Mutations in a minibinder designed against propanediol dehydratase

The target is a propanediol dehydratase from Syntrophomonadaceae, possibly a single domain of the protein.

Target sequence: MRDLTAKETLSIVVCHEDGESARQLAEYASRGIEEEHMPVLLLPVATGNSIELARLACETSLLAVGVGIDQQGSISLTHFQMPADKPVLHAPSGSDTRKARLMGGNAARLYKRIPFIFE

Starting binder: QALSLFLSEEQQEQAVNYLEFLIYAYKDDPELPDKFADKYILEVAAELKDSGLEEDADEVIDSLKKAFKKLLKEHSQ

Structure prediction before any mutation:
């Protein structure tokens, strides 16, 4: 992971594994965050499941909110105040771009402490 | 459960997980139970009502209050 500036980390962080599918889901999650008017930082990470990546993301984020996306298409959302193994939201493997965009919107809503968009 | 009558399994999980996050975020607030029941449960119910569950709002509110009380009990140990 390259050195990050404080300005870059003043964002909701989306960590994703390598691969076209995980990168595409991360791009859609980022669009969901931006649609809720929040800054986002995308970080590619070599390995990790979505829960581990969401934890890394929320620990990197000065906004304390992280999204993790793995090669299996699982997506997790968490906050620094949650236990490390207990994400706030977890979508199992095989998520599509619609779920990723919704998860991004809900990441922004988590920061704002307003209700999620409920599917 | 009462939530299962009016919500999909995913909606139920998301609503409960949101309320549980608020417990972690506000755990040192001595007014947490009263503020939670009045503010965030009503906001969750309002969001659900906007998605077309208007006739079920009171049942959802009651069920969310019961779920919240159970979560508080689990976290008070």
């Amino acid at each position: 992971m390259r050195d990050l500036t404080a300005k870059e980390t003043l964002s909701i962080v989306v960590c994703h594994e390598d691969g076209e599918s995980a990168r595409q889901l991360a791009e859609y999650a980022s669009r969901g965050i931006e649609e809720e008017h929040m800054p986002v930082l995308l970080l590619p990470v070599a390995t990790g499941n979505s829960i581990e990546l969401a934890r890394l993301a929320c620990e990197t984020s000065l906004l304390a909110v992280g999204v993790g996306i793995d090669q299996q298409g699982s997506i997790s959302l968490t906050h620094f105040q949650m236990p490390a193994d207990k994400p706030v939201l977890h979508a199992p493997s095989g998520s599509d771009t619609r779920k990723a965009r919704l998860m991004g919107g809900n990441a922004a809503r988590l920061y704002k402490r307003i209700p999620f968009i409920f599917e | 459960q009462a939530l299962s009558l009016f919500l999909s399994e995913e909606q139920q999980e998301q609503a409960v997980n949101y309320l549980e996050f608020l417990i972690y975020a506000y755990k040192d607030d001595p007014e947490l139970p009263d503020k939670f029941a009045d503010k965030y449960i009503l906001e969750v119910a309002a969001e659900l009502k906007d998605s077309g569950l208007e006739e079920d709002a009171d049942e959802v509110i009651d069920s969310l209050k019961k779920a919240f009380k159970k979560l508080l009990k689990e976290h008070s140990q």

The site combines target strand residues H79, V88 and L89, helical residues K99, N106, R109 and L110, loop residues Q81, M82, P83 and K86, and the tail from R113 to E119. The binder meets it with its first two helices; below, positions up to 77 are the binder's and higher ones the target's. All structures and effects come from computational prediction, not measurement. Each round mutates the baseline, the best design so far, which changes only when a variant improves on it.

Round 1 introduces A15→W/Y24→F. A15 lies against target F118, and Y24 against M82 and P83. These changes greatly decrease predicted affinity, and the variant cannot be placed reliably. Tryptophan may crowd F118, though the missing tyrosine hydroxyl could also matter.

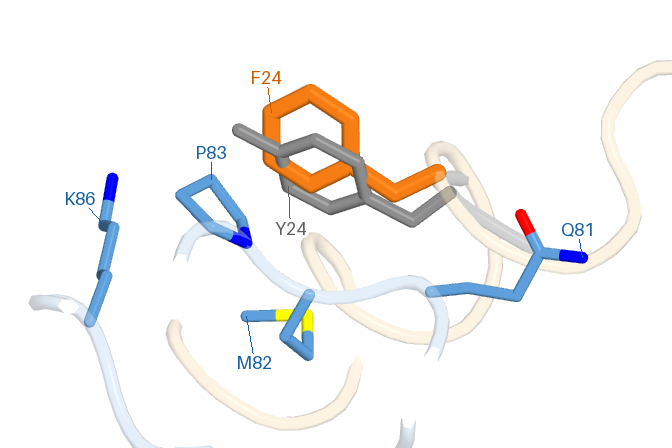
Y24→F near target Q81, M82, P83 and K86, with the old side chain gray, the new one orange and target residues blue. These views use one predicted model apiece and draw its polar contacts as dashes; a bond that most other predictions lack is treated as absent in the text.

Round 2 tries E47→W/L48→I in helix 2. Both original residues touch target F118, and E47 forms a salt bridge with R109. The pair pushes predicted binding downward and leaves the binding mode uncertain. Removing the charge or reshaping the packing could be responsible.

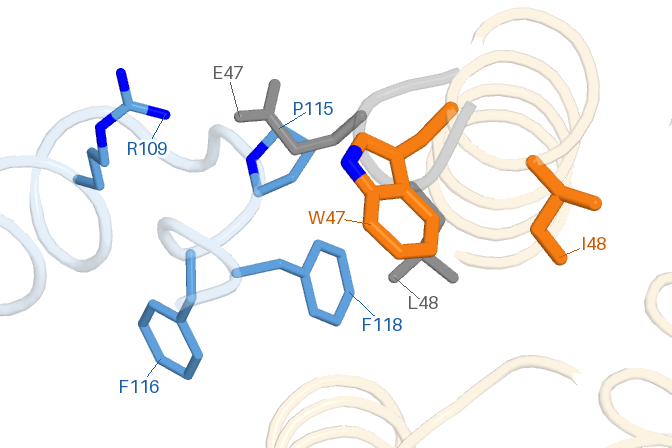
E47→W/L48→I near target R109, P115, F116 and F118.

Round 3 makes A25→S/E47→D. A25, in helix 1, only grazes target Q81 and R113, while E47 pairs with R109. Against the baseline, the variant loses on predicted affinity and has no dependable placement. Aspartate may be too short to reach R109, but the serine's effect is not separated.

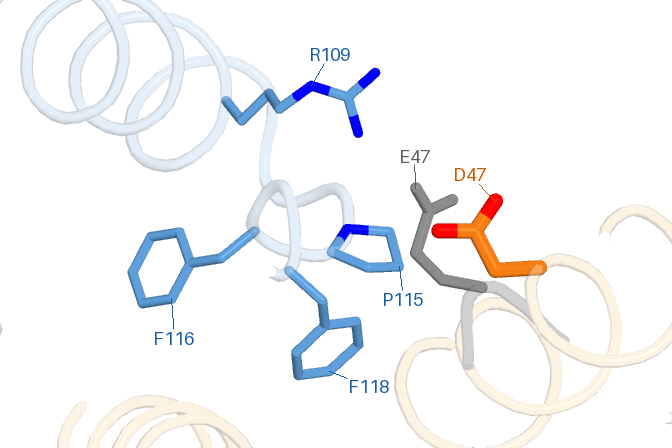
E47→D near target R109, P115, F116 and F118.

Round 4 applies A25→K alone, at the same light contact with target Q81 and R113. Under this mutation, the interface is expected to become much weaker. No trustworthy complex emerges, so repulsion between lysine and R113 is only a conjecture.

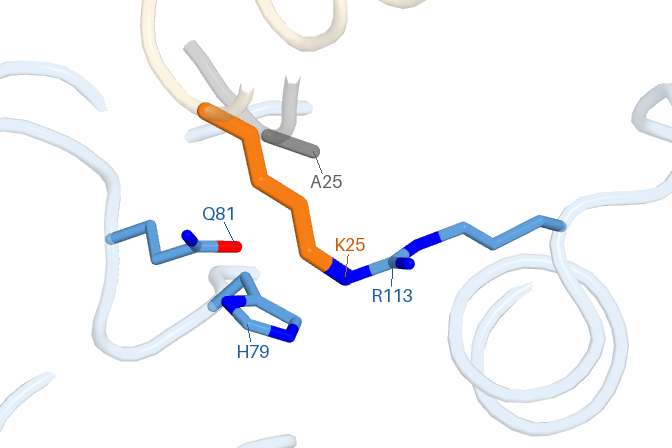
A25→K laid onto the earlier design's pose, near target H79, Q81 and R113.

Round 5 introduces N17→A/Y18→M in helix 1. N17 touches target V88 and hydrogen-bonds to its backbone; Y18 bonds to the R113 backbone and lies along R113 to F116. Carrying both mutations, the design is predicted to bind more strongly and becomes the baseline. A17 still touches V88, M18 meets L110, R113 and F116, and binder Y40 gains contact with I114. Nonpolar fit may outweigh the two lost hydrogen bonds.

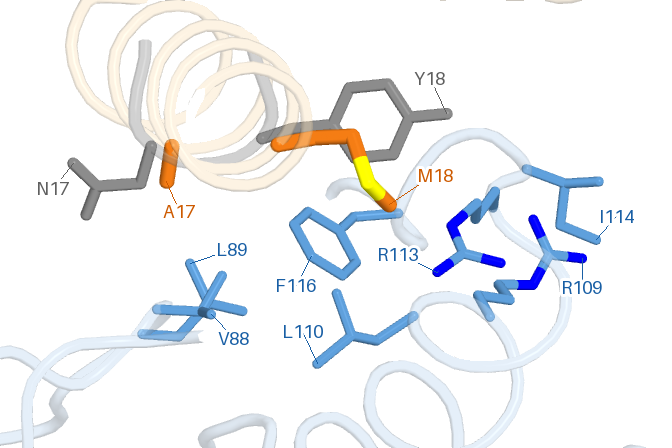
N17→A/Y18→M near target V88, L110, R113 and F116.

Round 6 tries F21→N/L22→T. F21, in helix 1, sits among target H79, M82, L110 and R113, and L22 leans on R113. If tested, the variant is expected to come out far behind the baseline. Its position is unresolved, plausibly because small polar residues leave this largely nonpolar patch unfilled.

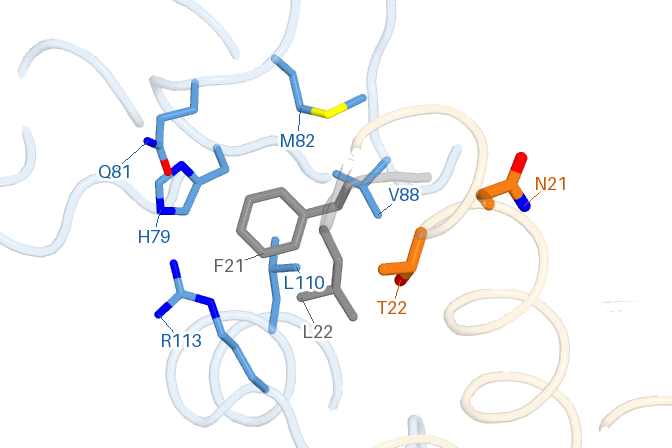
F21→N/L22→T laid onto the earlier design's pose, near target H79, M82, L110 and R113.

Round 7 makes Q14→E/F36→E. Q14 touches target L89, while F36, in helix 2, has no persistent target contact. The changes increase predicted affinity and are carried forward. E14 still touches L89 and E36 makes no steady contact, so the contacts do not explain the gain.

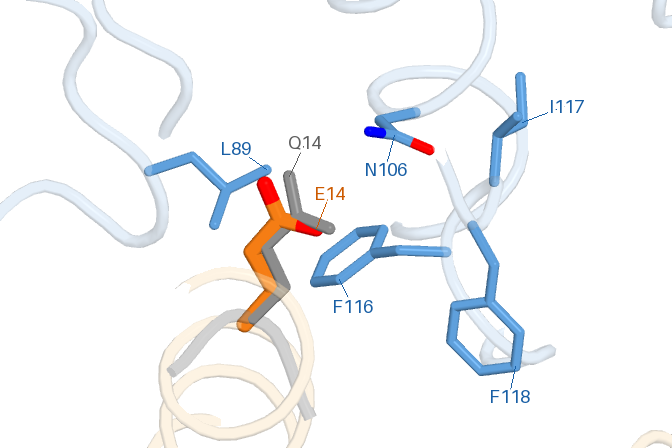
Q14→E near target L89, N106, F116 and F118.

Round 8 combines A25→L/S63→G. The A25 backbone now hydrogen-bonds to target Q81; S63, in helix 3, has no lasting target contact. Together they push predicted binding downward. L25 rests on R113 without the Q81 bond. That loss may matter, or glycine may destabilize its helix.

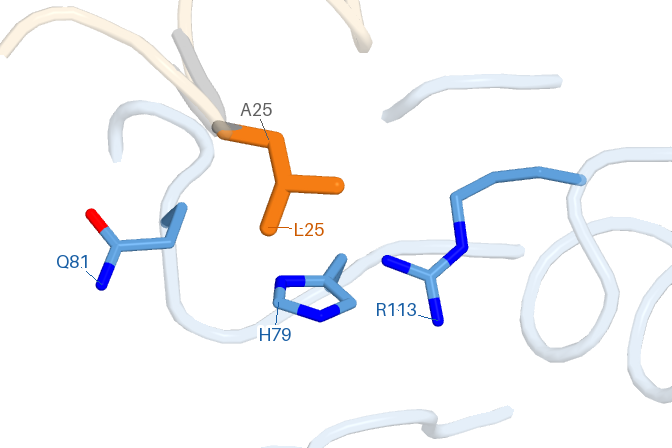
A25→L near target H79, Q81 and R113.

Round 9 introduces A25→K/K39→R. A25 bonds to target Q81 through its backbone, and K39, in helix 2, makes no steady contact. The variant wins on predicted affinity and replaces the baseline. K25 keeps the backbone bond, adds another to Q81 and touches R113. R39 bonds to the R113 backbone despite their like charges, and binder E36 forms a salt bridge with R113. This network may explain why lysine is accommodated here but was not in round 4.

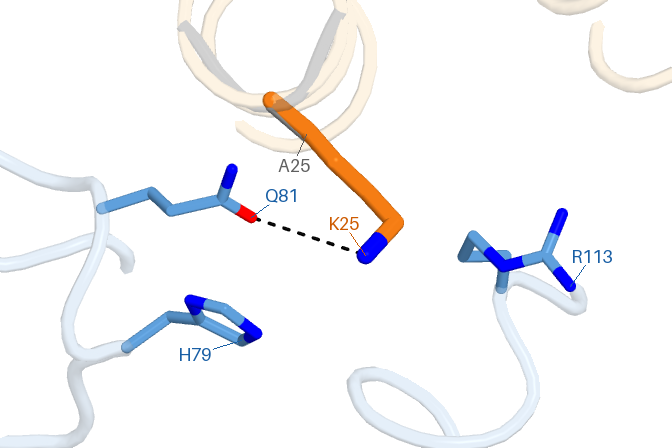
A25→K near target H79, Q81 and R113.

Round 10 applies A17→N, restoring the starting residue where alanine touches target V88. The modelled interface becomes much weaker. N17 regains its bond to the V88 backbone, but binder Y40 loses one to the F116 backbone. The larger residue may shift the binder at a cost elsewhere.

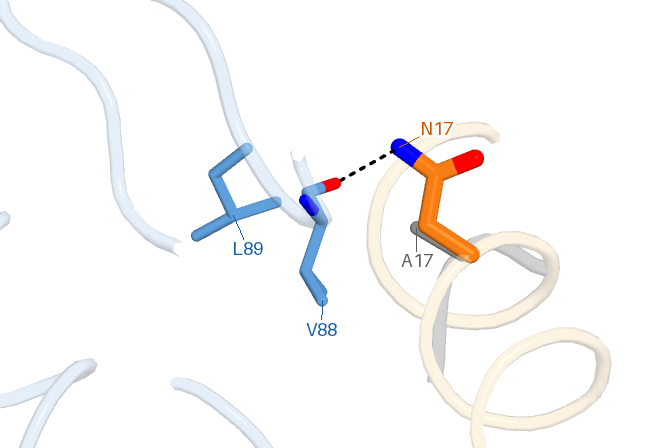
A17→N near target V88 and L89.

Round 11 tries V44→I, where helix 2 rests on target P115. With isoleucine, the design is predicted to be a much weaker binder. I44 still touches P115, so the contacts give no explanation; there may be no room for an extra carbon.

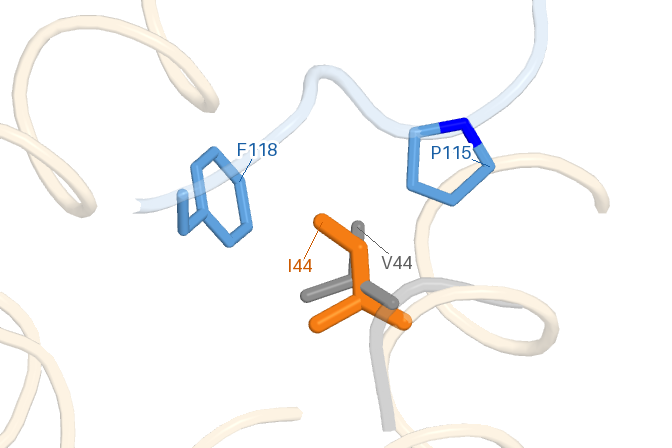
V44→I near target P115 and F118.

Round 12 makes Q11→E/K25→L. Q11 touches target F118, and K25 bonds to Q81. In a test, the variant would be expected to come out about level with the baseline, which stays. E11 bonds to the E119 backbone. L25 gives up Q81 and the E36–R113 salt bridge disappears, but binder K27 now bonds to Q81, so gains may offset losses.

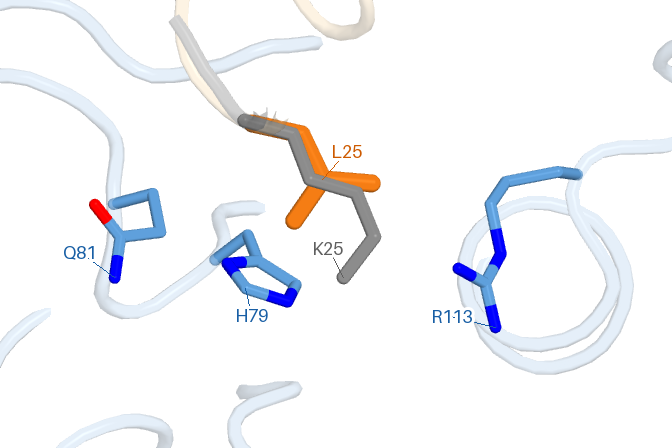
K25→L near target H79, Q81 and R113.

Round 13 combines E10→W/R39→Y. E10 forms a salt bridge with target K99, and R39 bonds to the R113 backbone. The changes sharply decrease predicted affinity. W10 lies on I117 and F118, Y39 has no steady contact, and binder Y40 loses its hold on R113 and F116. The added packing apparently cannot replace these interactions.

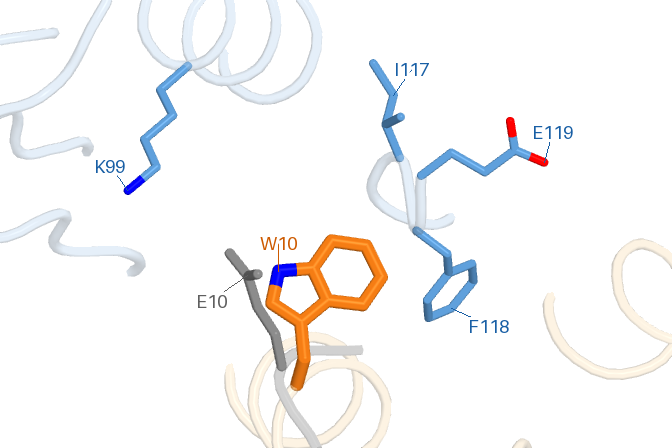
E10→W near target K99, I117, F118 and E119.

Round 14 introduces M18→I/E47→Q. M18 spans target L110, R113 and F116, while E47 here touches P115 and F118. The pair pushes predicted binding far downward. I18 retains only F116, Q47 only P115, and Y40 again loses its F116 bond. Branched isoleucine may lack methionine's reach, though the lost charge could contribute.

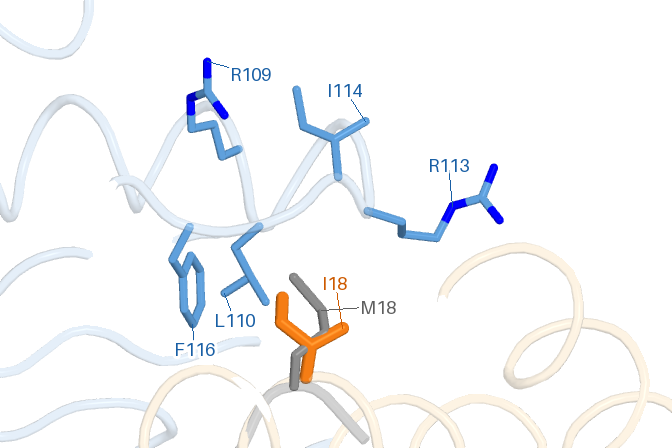
M18→I near target L110, R113 and F116.

Round 15 applies F21→L to the ring lying among target H79, M82, L110 and R113. The variant loses heavily on predicted affinity and finds no reliable position. Together with round 6, this suggests that the patch needs a large aromatic surface, beyond simple hydrophobicity.

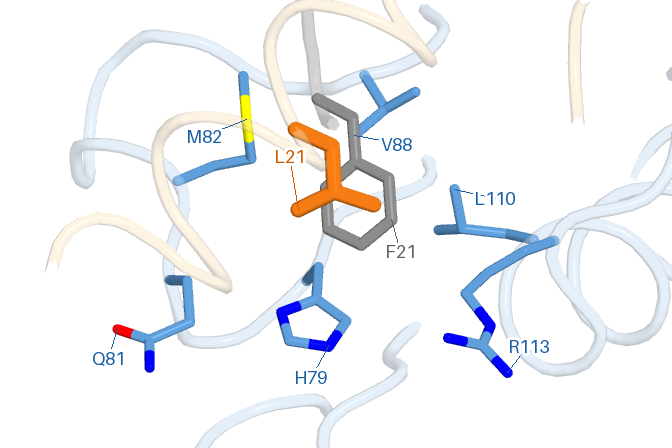
F21→L near target H79, M82, L110 and R113.

Round 16 tries L7→Y at a loop position with no regular target contact. The interface is predicted to become stronger, and the mutation joins the baseline. Y7 reaches target F118, probably adding aromatic packing that outweighs the lost Y26–R113 bond and E47–P115 contact.

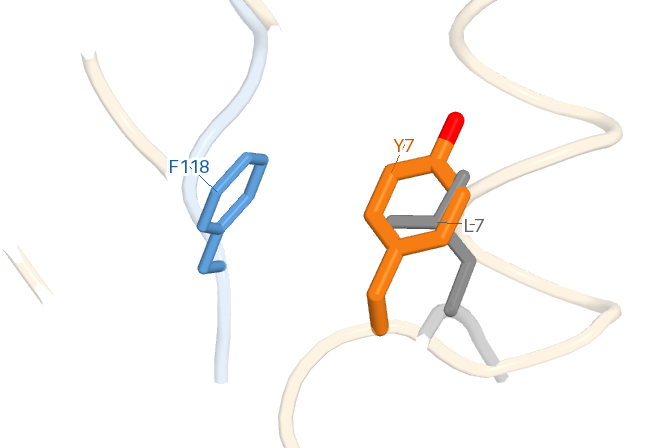
L7→Y near target F118.

Round 17 makes Q11→E/Y26→F in helix 1. Q11 touches target F118, and Y26 only brushes R113. The predicted binding is hardly different, so the baseline stands. E11 again bonds to the E119 backbone and F26 settles against R113, apparently with little net benefit.

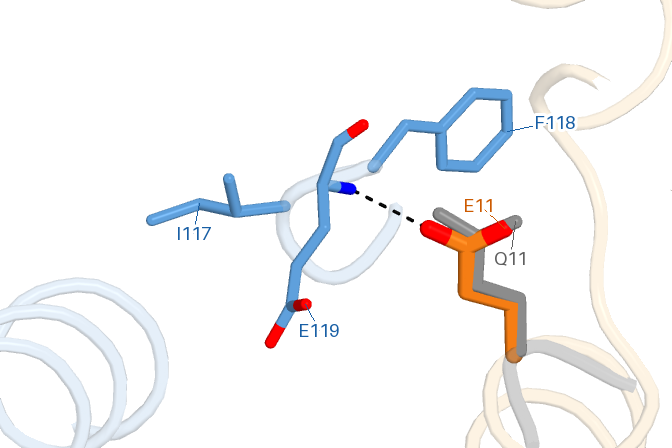
Q11→E near target I117, F118 and E119.

Round 18 combines S8→T/E47→I. Loop residue S8 has no steady target contact; E47 pairs with target R109 and touches F118. If tested, the variant is expected to fall far behind the baseline. I47 touches P115 and F118 but cannot form the salt bridge, and the K25 side-chain bond to Q81 and the Y40 bond to F116 disappear. Losing the acid is a plausible cause.

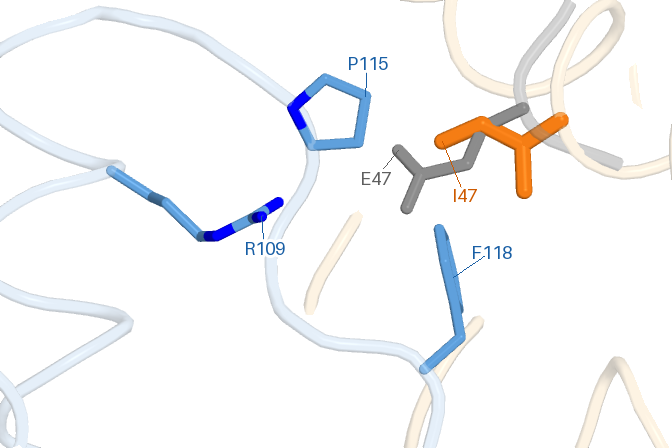
E47→I near target R109, P115 and F118.

Round 19 introduces S8→T/Y26→F, replacing a serine without steady contact and a tyrosine that skims target R113. The changes leave predicted affinity essentially unaltered and are not kept. T8 makes no lasting contact, and F26 rests on R113. Threonine thus seems tolerated, which points to E47→I as the liability in round 18.

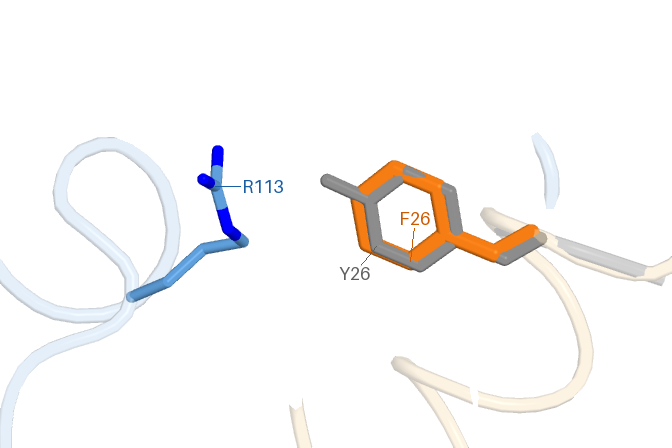
Y26→F near target R113.

The best design is the round 16 variant, carrying L7→Y/Q14→E/N17→A/Y18→M/A25→K/F36→E/K39→R. It is predicted to bind far better than the starting design, with a confidently modelled interface.

Final binder: QALSLFYSEEQQEEAVAMLEFLIYKYKDDPELPDKEADRYILEVAAELKDSGLEEDADEVIDSLKKAFKKLLKEHSQ

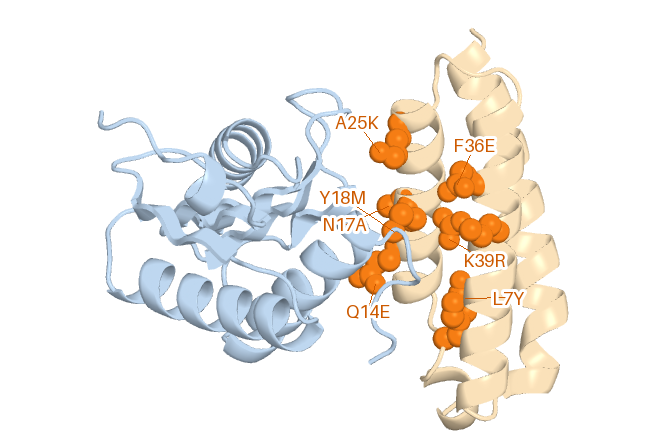
The final complex, with the target pale blue, the binder pale orange and side chains that differ from the start as orange spheres.

Against this target, the predictions favor closely fitted nonpolar contacts: phenylalanine at binder position 21 against target H79, M82, L110 and R113, alanine at 17 against V88, valine at 44 against P115, and tyrosine at 7 against F118. Methionine at 18 also appears suitable, although it was only changed alongside other residues.

Polar contacts surround this packing. Binder E47 pairs with target R109, E20 with K86 and E36 with R113, while K25 bonds to Q81 and R39 to the R113 backbone. Binder Y40 bonds to the F116 backbone, and every variant seen to lose that bond is predicted to be much weaker. The predictions argue against shrinking F21, enlarging A17 or V44, or adding K25 without a supporting environment. They also favor keeping E47, since every variant replacing it fares worse, though each carries a second mutation.